# Editing a minibinder against a SnoaL-like protein

The target was a SnoaL-like domain-containing protein from an unclassified Microbacterium.

Target sequence: MGAEERILQELASSWVSLAAEYAENAAGVTAYYIYGSSEHGASTANAYFEQDGVVVFPGALVGADRSLVRSMMSTLVSDMKDAGAAFVAAGLAAPTEYRLEYRVEGGKLDLQLEFEQLYGPGLRDRSPIVGIEYWLGDRAPKLIRGS

Starting binder sequence: MSEEERERVVDVGGFRLRIRARVSEEEFREIVKRWIAAFFLPLIARRRLTPEERRRVLRLLGLIPEE

Predicted starting complex, target first:
């Protein structure tokens, strides 16, 4: 198994395991949507859950301990950054975006990788923190900007 | 030099890999091959693919002959 094969396997396994651990006591969860962005030295990552047919923020997942959201997100980011550095060390360009969908029934994965700059002037003008919206469109949970 | 955005989707056994990059055709073929291997070979090692699906991955990687 080459280095890039191990690196990607380790990242995908860690991300799915983190989401599964966070969701372990939540009923009705059919998918994890794990989003990561790493551009311009800035990184963000999060997991979202399809519960009873609706994609929700991790803090809105019924049955989960929302006090664990920040630690889950921090670990997702750390794993992505470590994998990115390891890809570069192995002679690969590191992806700028990861979109990982995990189907709980059957354990199937859908992974999309991007290598271009996606955010900034003339490109996506919203923050990568809401990057799930570019991926899932109307299905994405939306941040409410109360201010 | 401005390159066209290129995309490849590979779906084997219900596992799907999508790669998008703005690179030359030669660079893109290399990226796709390396990432197909990175994504699917661990699935073969973990016996998550049928023998027919495994052969399809190996053919995509050029590790066994085309039929």
């Amino acid at each position: 198994m080459g280095a890039e094969e191990r690196i990607l396997q380790e990242l995908a396994s860690s991300w799915v395991s983190l989401a599964a651990e966070y969701a372990e006591n939540a009923a009705g969860v059919t998918a994890y949507y794990i989003y990561g962005s790493s551009e311009h030295g800035a990184s963000t990552a999060n997991a979202y859950f399809e519960q009873d047919g609706v994609v929700v923020f991790p803090g809105a997942l019924v049955g989960a301990d929302r006090s664990l959201v920040r630690s889950m997100m921090s670990t997702l980011v750390s794993d992505m950054k470590d994998a990115g550095a390891a890809f570069v060390a192995a002679g690969l360009a590191a992806p700028t975006e990861y979109r990982l969908e995990y189907r709980v029934e059957g354990g199937k994965l859908d992974l999309q990788l991007e290598f271009e700059q996606l955010y900034g002037p003339g490109l996506r003008d919203r923050s990568p923190i809401v990057g799930i919206e570019y991926w899932l469109g109307d299905r994405a949970p939306k941040l409410i900007r109360g201010s | 030099m401005s390159e066209e955005e290129r995309e490849r989707v590979v779906d084997v056994g219900g596992f799907r890999l999508r790669i998008r990059a703005r690179v030359s055709e030669e660079e893109f073929r290399e990226i796709v091959k390396r990432w197909i291997a990175a994504f699917f070979l661990p699935l073969i090692a973990r016996r998550r693919l049928t023998p027919e699906e495994r052969r399809r991955v190996l053919r995509l990687l050029g590790l066994i002959p085309e039929e």

Every structure and binding outcome described here came from computation rather than experiment.

## Step 1: Threonine in place of Pro42

Pro42, in the binder's first helix, rested against the target's Gln9. The threonine variant's predicted affinity sank far below that of the incumbent, the best design so far, which here was the starting sequence. No reliable complex emerged. Proline bends helices, so it may have supplied a local shape that threonine could not hold.

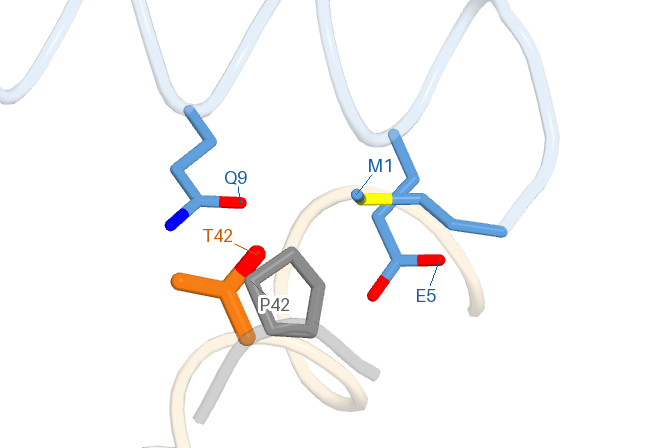
Threonine in place of binder Pro42 near target Met1, Glu5 and Gln9, with the old side chain gray, the new one orange and target residues blue. Here and below, any dashes link polar atoms that lie close in one sampled model; the text goes by what most predictions agree on, which may be fewer bonds.

## Step 2: Glycine in place of Ala38, histidine in place of Phe39

On the same binder helix, Ala38 touched target Glu4, Glu5 and Leu8, while Phe39 lay against target Leu8, Leu109 and Leu111. Relative to the incumbent, predicted binding deteriorated sharply, and the binder's placement became uncertain. Glycine loosens helices and histidine is rather polar for a leucine patch, so either could have been responsible.

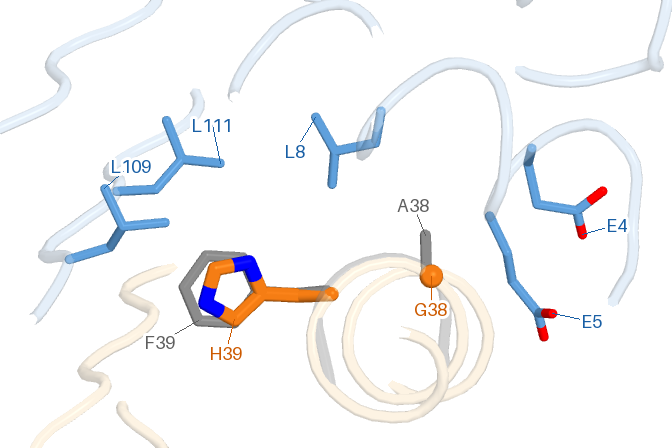
Glycine at binder position 38 and histidine at 39, overlaid on the earlier pose, with target Glu4, Glu5, Leu8, Leu109 and Leu111.

## Step 3: Valine in place of Phe39

This edit changed only the binder residue covering target Leu8, Leu109 and Leu111. The variant's computed binding was much weaker than the incumbent's, with no dependable pose. Hydrophobicity alone was evidently insufficient: valine is short, and its branching near the backbone suits helices poorly.

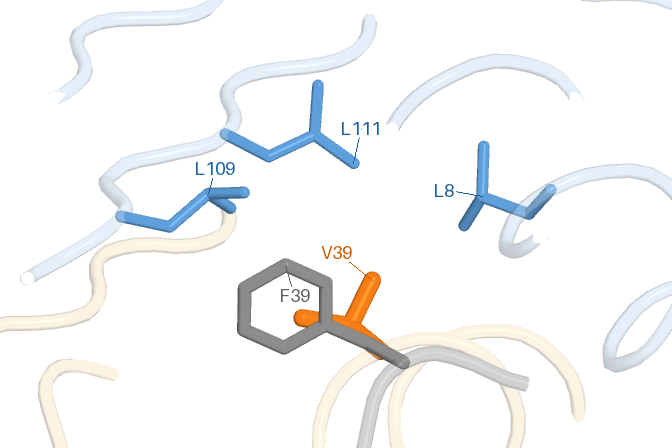
Valine in place of binder Phe39, with target Leu8, Leu109 and Leu111.

## Step 4: Leucine in place of Ile31

Ile31, earlier in the binder helix, only grazed the target's loop residue Phe115. The leucine variant's predicted affinity rose above the incumbent's, and the edit was kept. Leu31 now packed properly against Phe115. Moving the branch one carbon outward probably let the same bulk reach the ring, and leucine also favors helices.

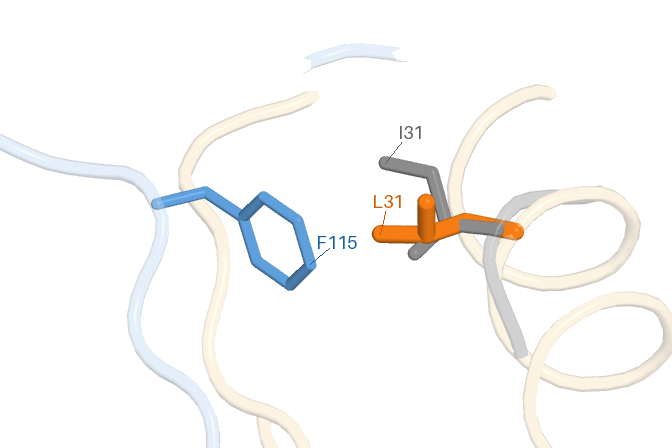
Leucine in place of binder Ile31, with target Phe115.

## Step 5: Tyrosine in place of Trp35, leucine in place of Phe39

The binder's helical Trp35 sat among target Leu8, Phe87, Pro95, Leu113 and Phe115, and Phe39 still covered the leucine patch. Relative to the incumbent, predicted binding improved, and both edits were carried forward.

Tyr35 gave up Leu8 but kept the other contacts, touched target Leu92 and hydrogen-bonded to the backbone of target Ala93. Leu39 lay against target Leu8 and Gln9. Elsewhere, binder Leu17 reached target Leu8 and Leu113, and binder Gly14 formed a backbone hydrogen bond with target Leu109, while contacts with target Lys108 and between binder Ala38 and target Glu4 disappeared. A ring with a polar tip plausibly suited a hydrophobic pocket edged by backbone, although neither edit was tested alone.

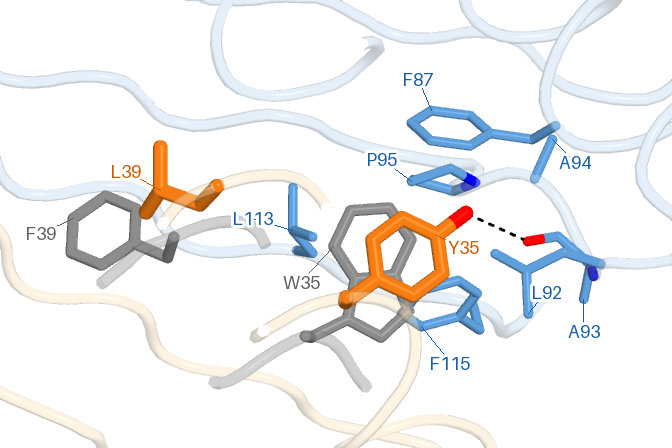
Tyrosine at binder position 35 and leucine at 39, with target Phe87, Leu92, Ala93, Ala94, Pro95, Leu113 and Phe115.

## Step 6: Arginine in place of Ala21, tyrosine in place of Arg22

Ala21, in the binder's second strand, touched target Phe115, and the following loop residue, Arg22, packed and hydrogen-bonded against target Glu116. Modelled binding was far weaker than the incumbent's, and no convincing complex formed. Crowding at position 21 or the loss of positive charge at 22 could have explained it.

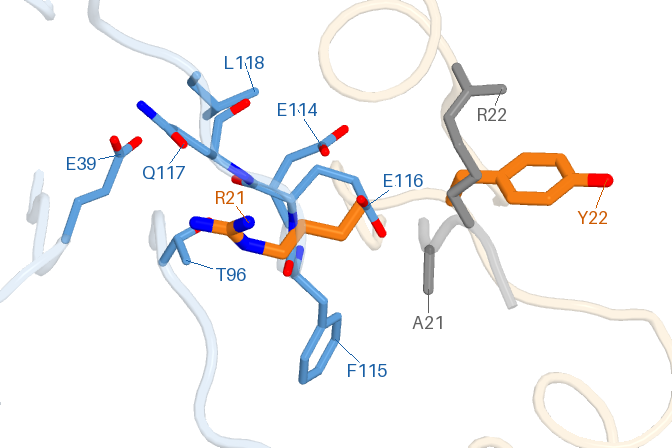
Arginine at binder position 21 and tyrosine at 22, overlaid on the earlier pose, with target residues including Glu114, Phe115 and Glu116.

## Step 7: Phenylalanine in place of Leu17

Leu17 pointed from the binder strand toward target Leu8, Leu111 and Leu113. The phenylalanine variant's affinity was predicted to fall far below the incumbent's. Its pose could not be trusted, but a rigid ring was probably too bulky for the space among these leucines.

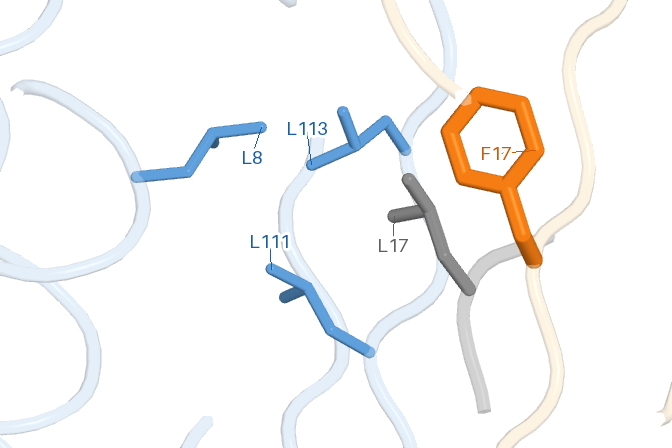
Phenylalanine in place of binder Leu17, with target Leu8, Leu111 and Leu113.

## Step 8: Leucine in place of Arg20, tyrosine in place of Leu39

The binder's strand residue Arg20 formed a salt bridge with target Glu114 and backbone hydrogen bonds with target Leu113 and Phe115. Its helical Leu39 touched target Leu8 and Gln9. Predicted binding stayed about the same, so the incumbent remained.

Leu20 preserved the backbone bonds and lay against target Gln112 and Glu114. Tyr39 covered the three target leucines that phenylalanine once had, while binder Leu17 lost target Leu8. Either the salt bridge was dispensable or the new packing offset its loss.

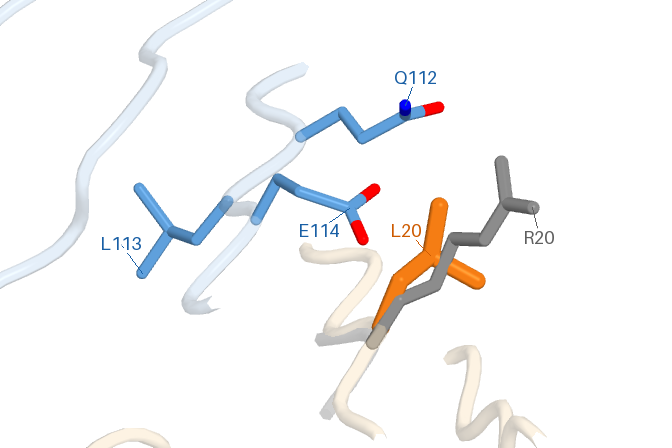
Leucine in place of binder Arg20, with target Gln112, Leu113 and Glu114.

## Step 9: Tryptophan in place of Tyr35, lysine in place of Ala38

Binder Tyr35 occupied the pocket by target Phe87 and bonded to the backbone of target Ala93, while binder Ala38 made a backbone hydrogen bond with target Gln9. Computed binding was much weaker than the incumbent's, and the binder found no settled position. Tryptophan had fitted in the starting design, which cast suspicion on a long lysine crowding the target helix, though the pairing left this unproven.

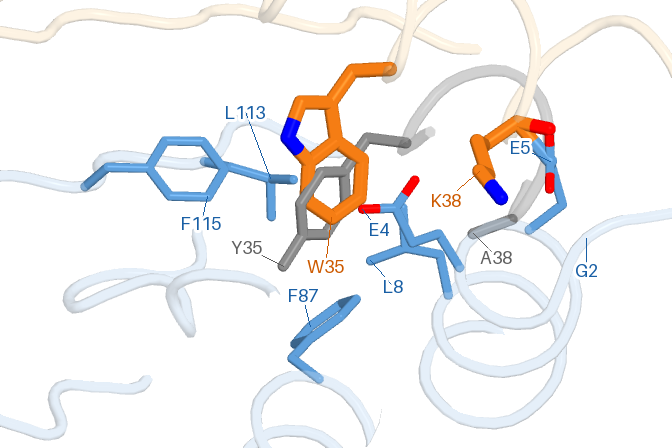
Tryptophan at binder position 35 and lysine at 38, with target residues including Glu4, Glu5, Leu8, Phe87 and Phe115.

## Step 10: Serine in place of Ala38

This edit added just a hydroxyl to the binder residue bonded to the backbone of target Gln9. The variant's predicted affinity stayed level with the incumbent's, and it was not adopted.

Ser38 kept that bond, added hydrogen bonds to the backbone of target Glu4, Ile7 and Leu8, and touched target Glu5, Leu8 and Phe87. Binder Pro42 lost target Glu5. Burying a hydroxyl strips away its water, which may have cancelled the benefit of the new bonds.

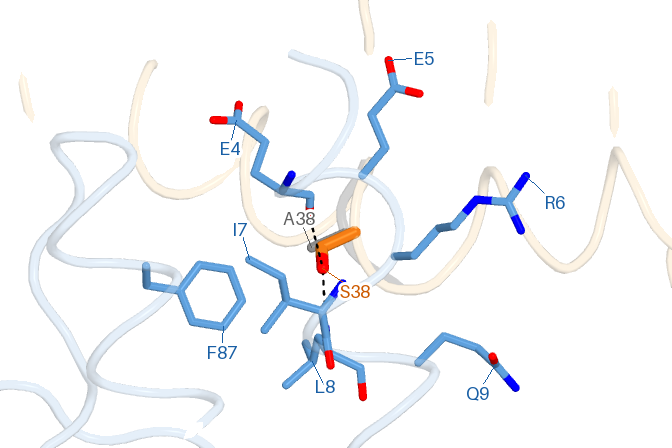
Serine in place of binder Ala38, with target Glu4 through Gln9 and Phe87.

## Step 11: Tryptophan in place of Leu31

The binder's Leu31 lay against target Phe115. Relative to the incumbent, predicted binding deteriorated. Trp31 still touched Phe115 and binder Ala38 gained contact with target Leu8, but binder Tyr35 lost target Pro95 and Leu113. The large ring probably disturbed the seating of this neighbor one helical turn away.

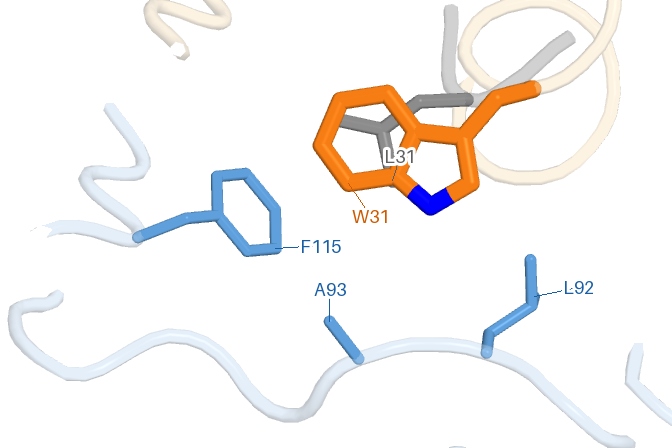
Tryptophan in place of binder Leu31, with target Leu92, Ala93 and Phe115.

## Step 12: Proline in place of Arg20, serine in place of Ala38

Binder Arg20 paired with the backbone of target Leu113 and Phe115 and bridged to target Glu114, while binder Ala38 bonded to target Gln9. Modelled binding was far weaker than the incumbent's, with no credible pose. Serine alone had been tolerated, which implicated proline. It lacks the amide hydrogen used in strand pairing, a hydrogen that leucine had retained at this position.

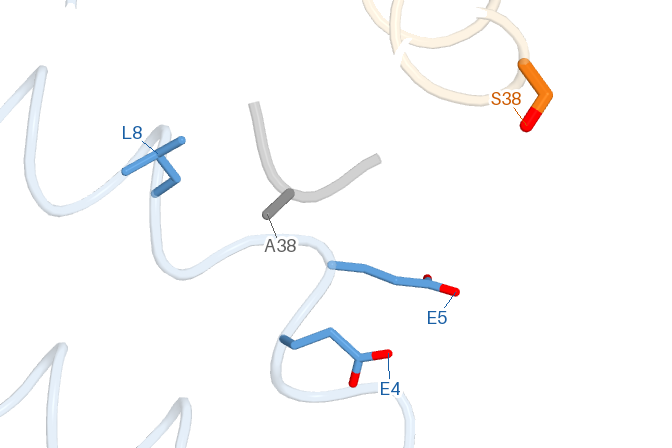
Serine in place of binder Ala38, overlaid on the earlier pose, with target Glu4, Glu5 and Leu8.

## Step 13: Leucine in place of Arg16

Arg16, on the binder strand, made backbone hydrogen bonds with target Leu109 and Leu111 and a salt bridge with target Asp110. The leucine variant's predicted affinity sank far below the incumbent's. Leu16 kept the backbone bonds and still touched Asp110, so the likely cost was replacing that carboxylate's charged partner with a nonpolar one.

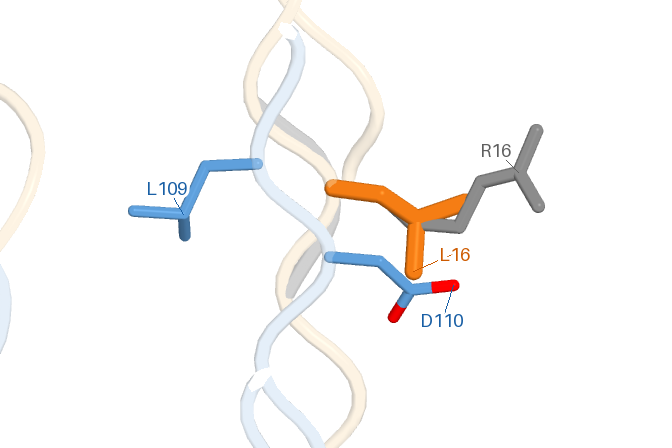
Leucine in place of binder Arg16, with target Leu109 and Asp110.

## Step 14: Glutamate in place of Gly14

Gly14, in the loop before the binder strand, hydrogen-bonded to the backbone of target Leu109. Predicted binding persisted essentially unchanged, and the incumbent stood. Glu14 kept the bond and touched target Lys108 without forming a salt bridge. Binder Arg18 gained a salt bridge with target Asp110, while binder Leu17 lost target Leu8. Position 14 apparently contributed mainly through its backbone.

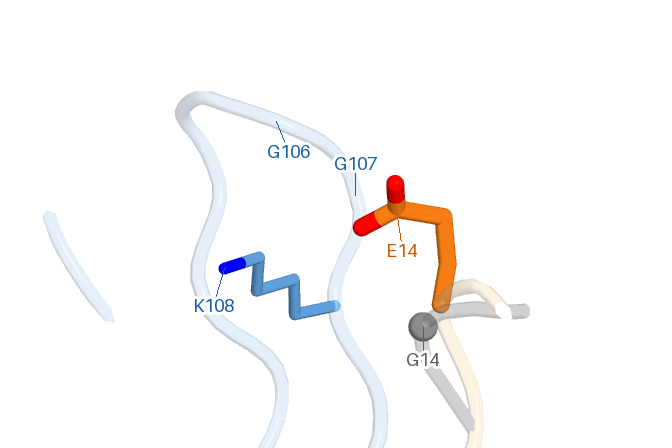
Glutamate in place of binder Gly14, with target Gly106, Gly107 and Lys108.

## Step 15: Serine in place of Glu5, aspartate in place of Arg46

The binder's loop residue Glu5 sat near the like-charged target Glu114, and its helical Arg46 hydrogen-bonded to target Gln9. Computed binding was on par with the incumbent's, and neither edit was kept. Ser5 made no lasting contact, Asp46 formed a salt bridge with target Arg6, and binder Arg18 bridged to target Asp110. These seemingly favorable changes brought no net gain, perhaps because water screens exposed charges.

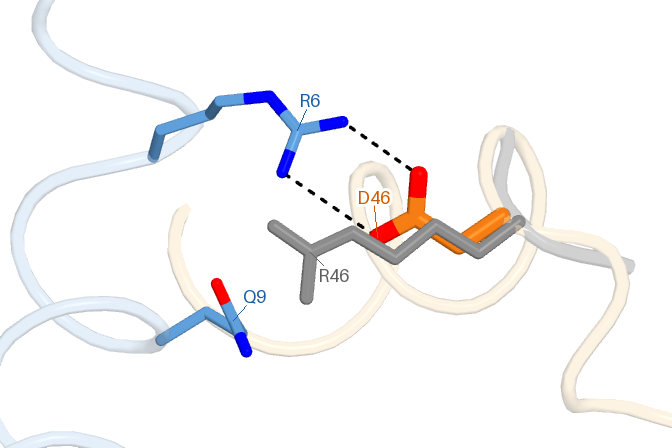
Aspartate in place of binder Arg46, with target Arg6 and Gln9.

## Step 16: Glutamine in place of Leu17, tyrosine in place of Arg18

Binder Leu17 nestled among target Leu8, Leu111 and Leu113, while binder Arg18 touched target Gln112 and paired with the backbone of target Leu111 and Leu113. The variant's predicted affinity dropped far below the incumbent's, leaving its placement unresolved. A polar amide among leucines was a plausible cause, but tyrosine could also have contributed.

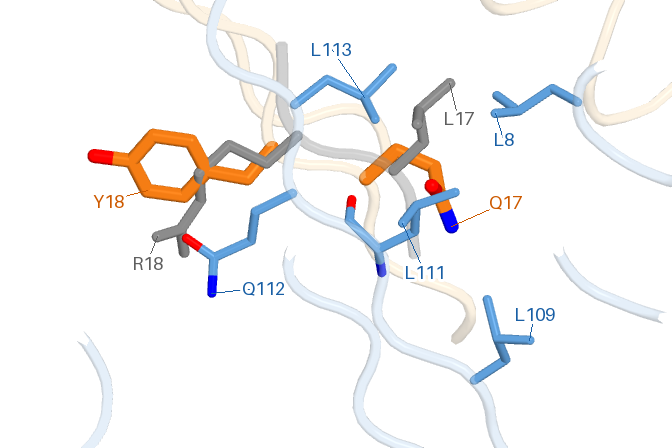
Glutamine at binder position 17 and tyrosine at 18, overlaid on the earlier pose, with target Leu8, Leu109, Leu111, Gln112 and Leu113.

## Step 17: Isoleucine in place of Phe15, serine in place of Ala38

Phe15, on the binder strand, rested on target Leu109, and binder Ala38 bonded to the backbone of target Gln9. Relative to the incumbent, predicted binding improved, and both edits were adopted.

Ile15 kept the Leu109 contact, and Ser38 again added bonds to the backbone of target Glu4, Ile7 and Leu8. Binder Leu31 reached target Leu92 and binder Arg34 bonded to the backbone of target Gly91, while binder Leu17 lost target Leu8. Because serine alone had been neutral, the gain probably required strand-favoring isoleucine, either by itself or together with serine.

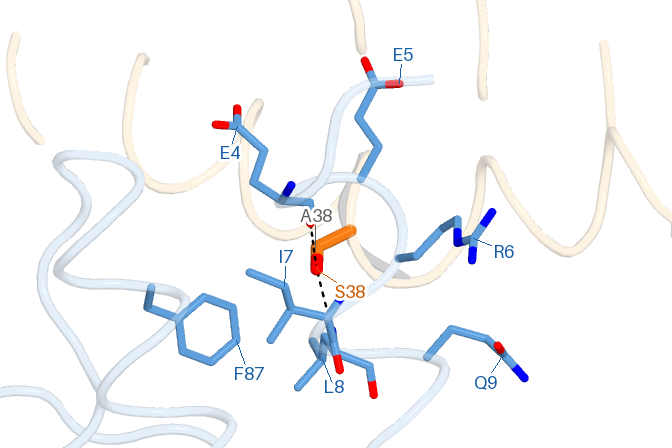
Serine in place of binder Ala38, with target Glu4 through Gln9 and Phe87.

## Step 18: Proline in place of Ser2 and of Arg48

Neither of these binder loop residues had a persistent contact with the incumbent's target. Modelled binding was much weaker than the incumbent's, and no reliable complex emerged. The contacts did not explain this, although proline may have distorted the binder's own backbone.

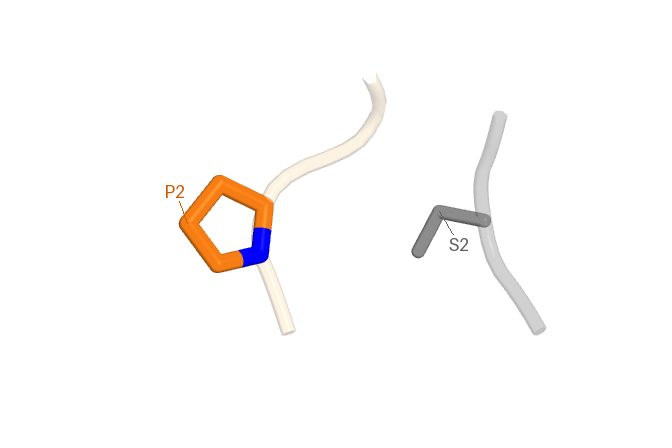
Proline in place of binder Ser2, overlaid on the earlier pose, with no target residue close enough to draw.

## Step 19: Glycine in place of Met1, arginine in place of Lys33

Neither the binder's terminal Met1 nor its helical Lys33 engaged the target steadily. The variant's predicted affinity stayed level with that of the incumbent, which was retained. The new residues made no lasting contacts either, consistent with mild changes away from the interface.

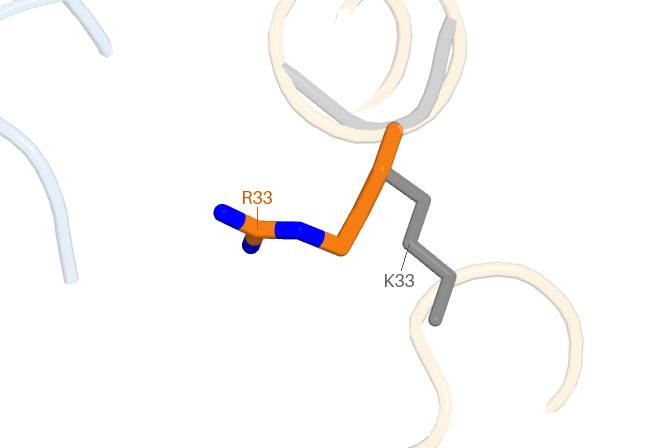
Arginine in place of binder Lys33, with no target residue close enough to draw.

## The resulting design and the target's preferences

The best design came from step 17 and carried Ile15, Leu31, Tyr35, Ser38 and Leu39. Its interface was modelled with confidence, and its predicted binding far exceeded that of the starting design.

Final binder sequence: MSEEERERVVDVGGIRLRIRARVSEEEFRELVKRYIASLFLPLIARRRLTPEERRRVLRLLGLIPEE

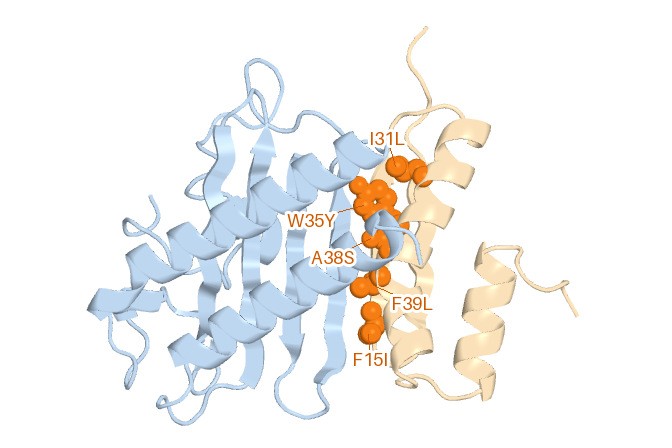
The final complex, with the target pale blue, the binder pale orange and side chains that differ from the start as orange spheres.

The predictions favored a binder strand paired, through positions 14, 16, 18 and 20, with the target's backbone from Leu109 to Phe115. Along it, they favored arginine at 16 opposite target Asp110 and medium aliphatic side chains at 15 and 17 against the target's leucines. The best design also kept Ala21 against target Phe115 and Arg22 against target Glu116.

On the binder helix, the predictions favored leucine at 31 beside target Phe115, an aromatic at 35 in the pocket by target Phe87, and alanine or serine at 38 against the target helix. Position 39 accepted leucine, phenylalanine or tyrosine near target Leu8, and proline was preferred to threonine at 42. Binder Arg34 bridged to target Glu4 but was never varied.

The predictions disfavored extra bulk at binder positions 17 and 31, valine at 39 and loss of the charge at 16. With less certainty, because these edits came in pairs, they also argued against proline in the pairing strand, a polar residue at 17 and a long side chain at 21 or 38.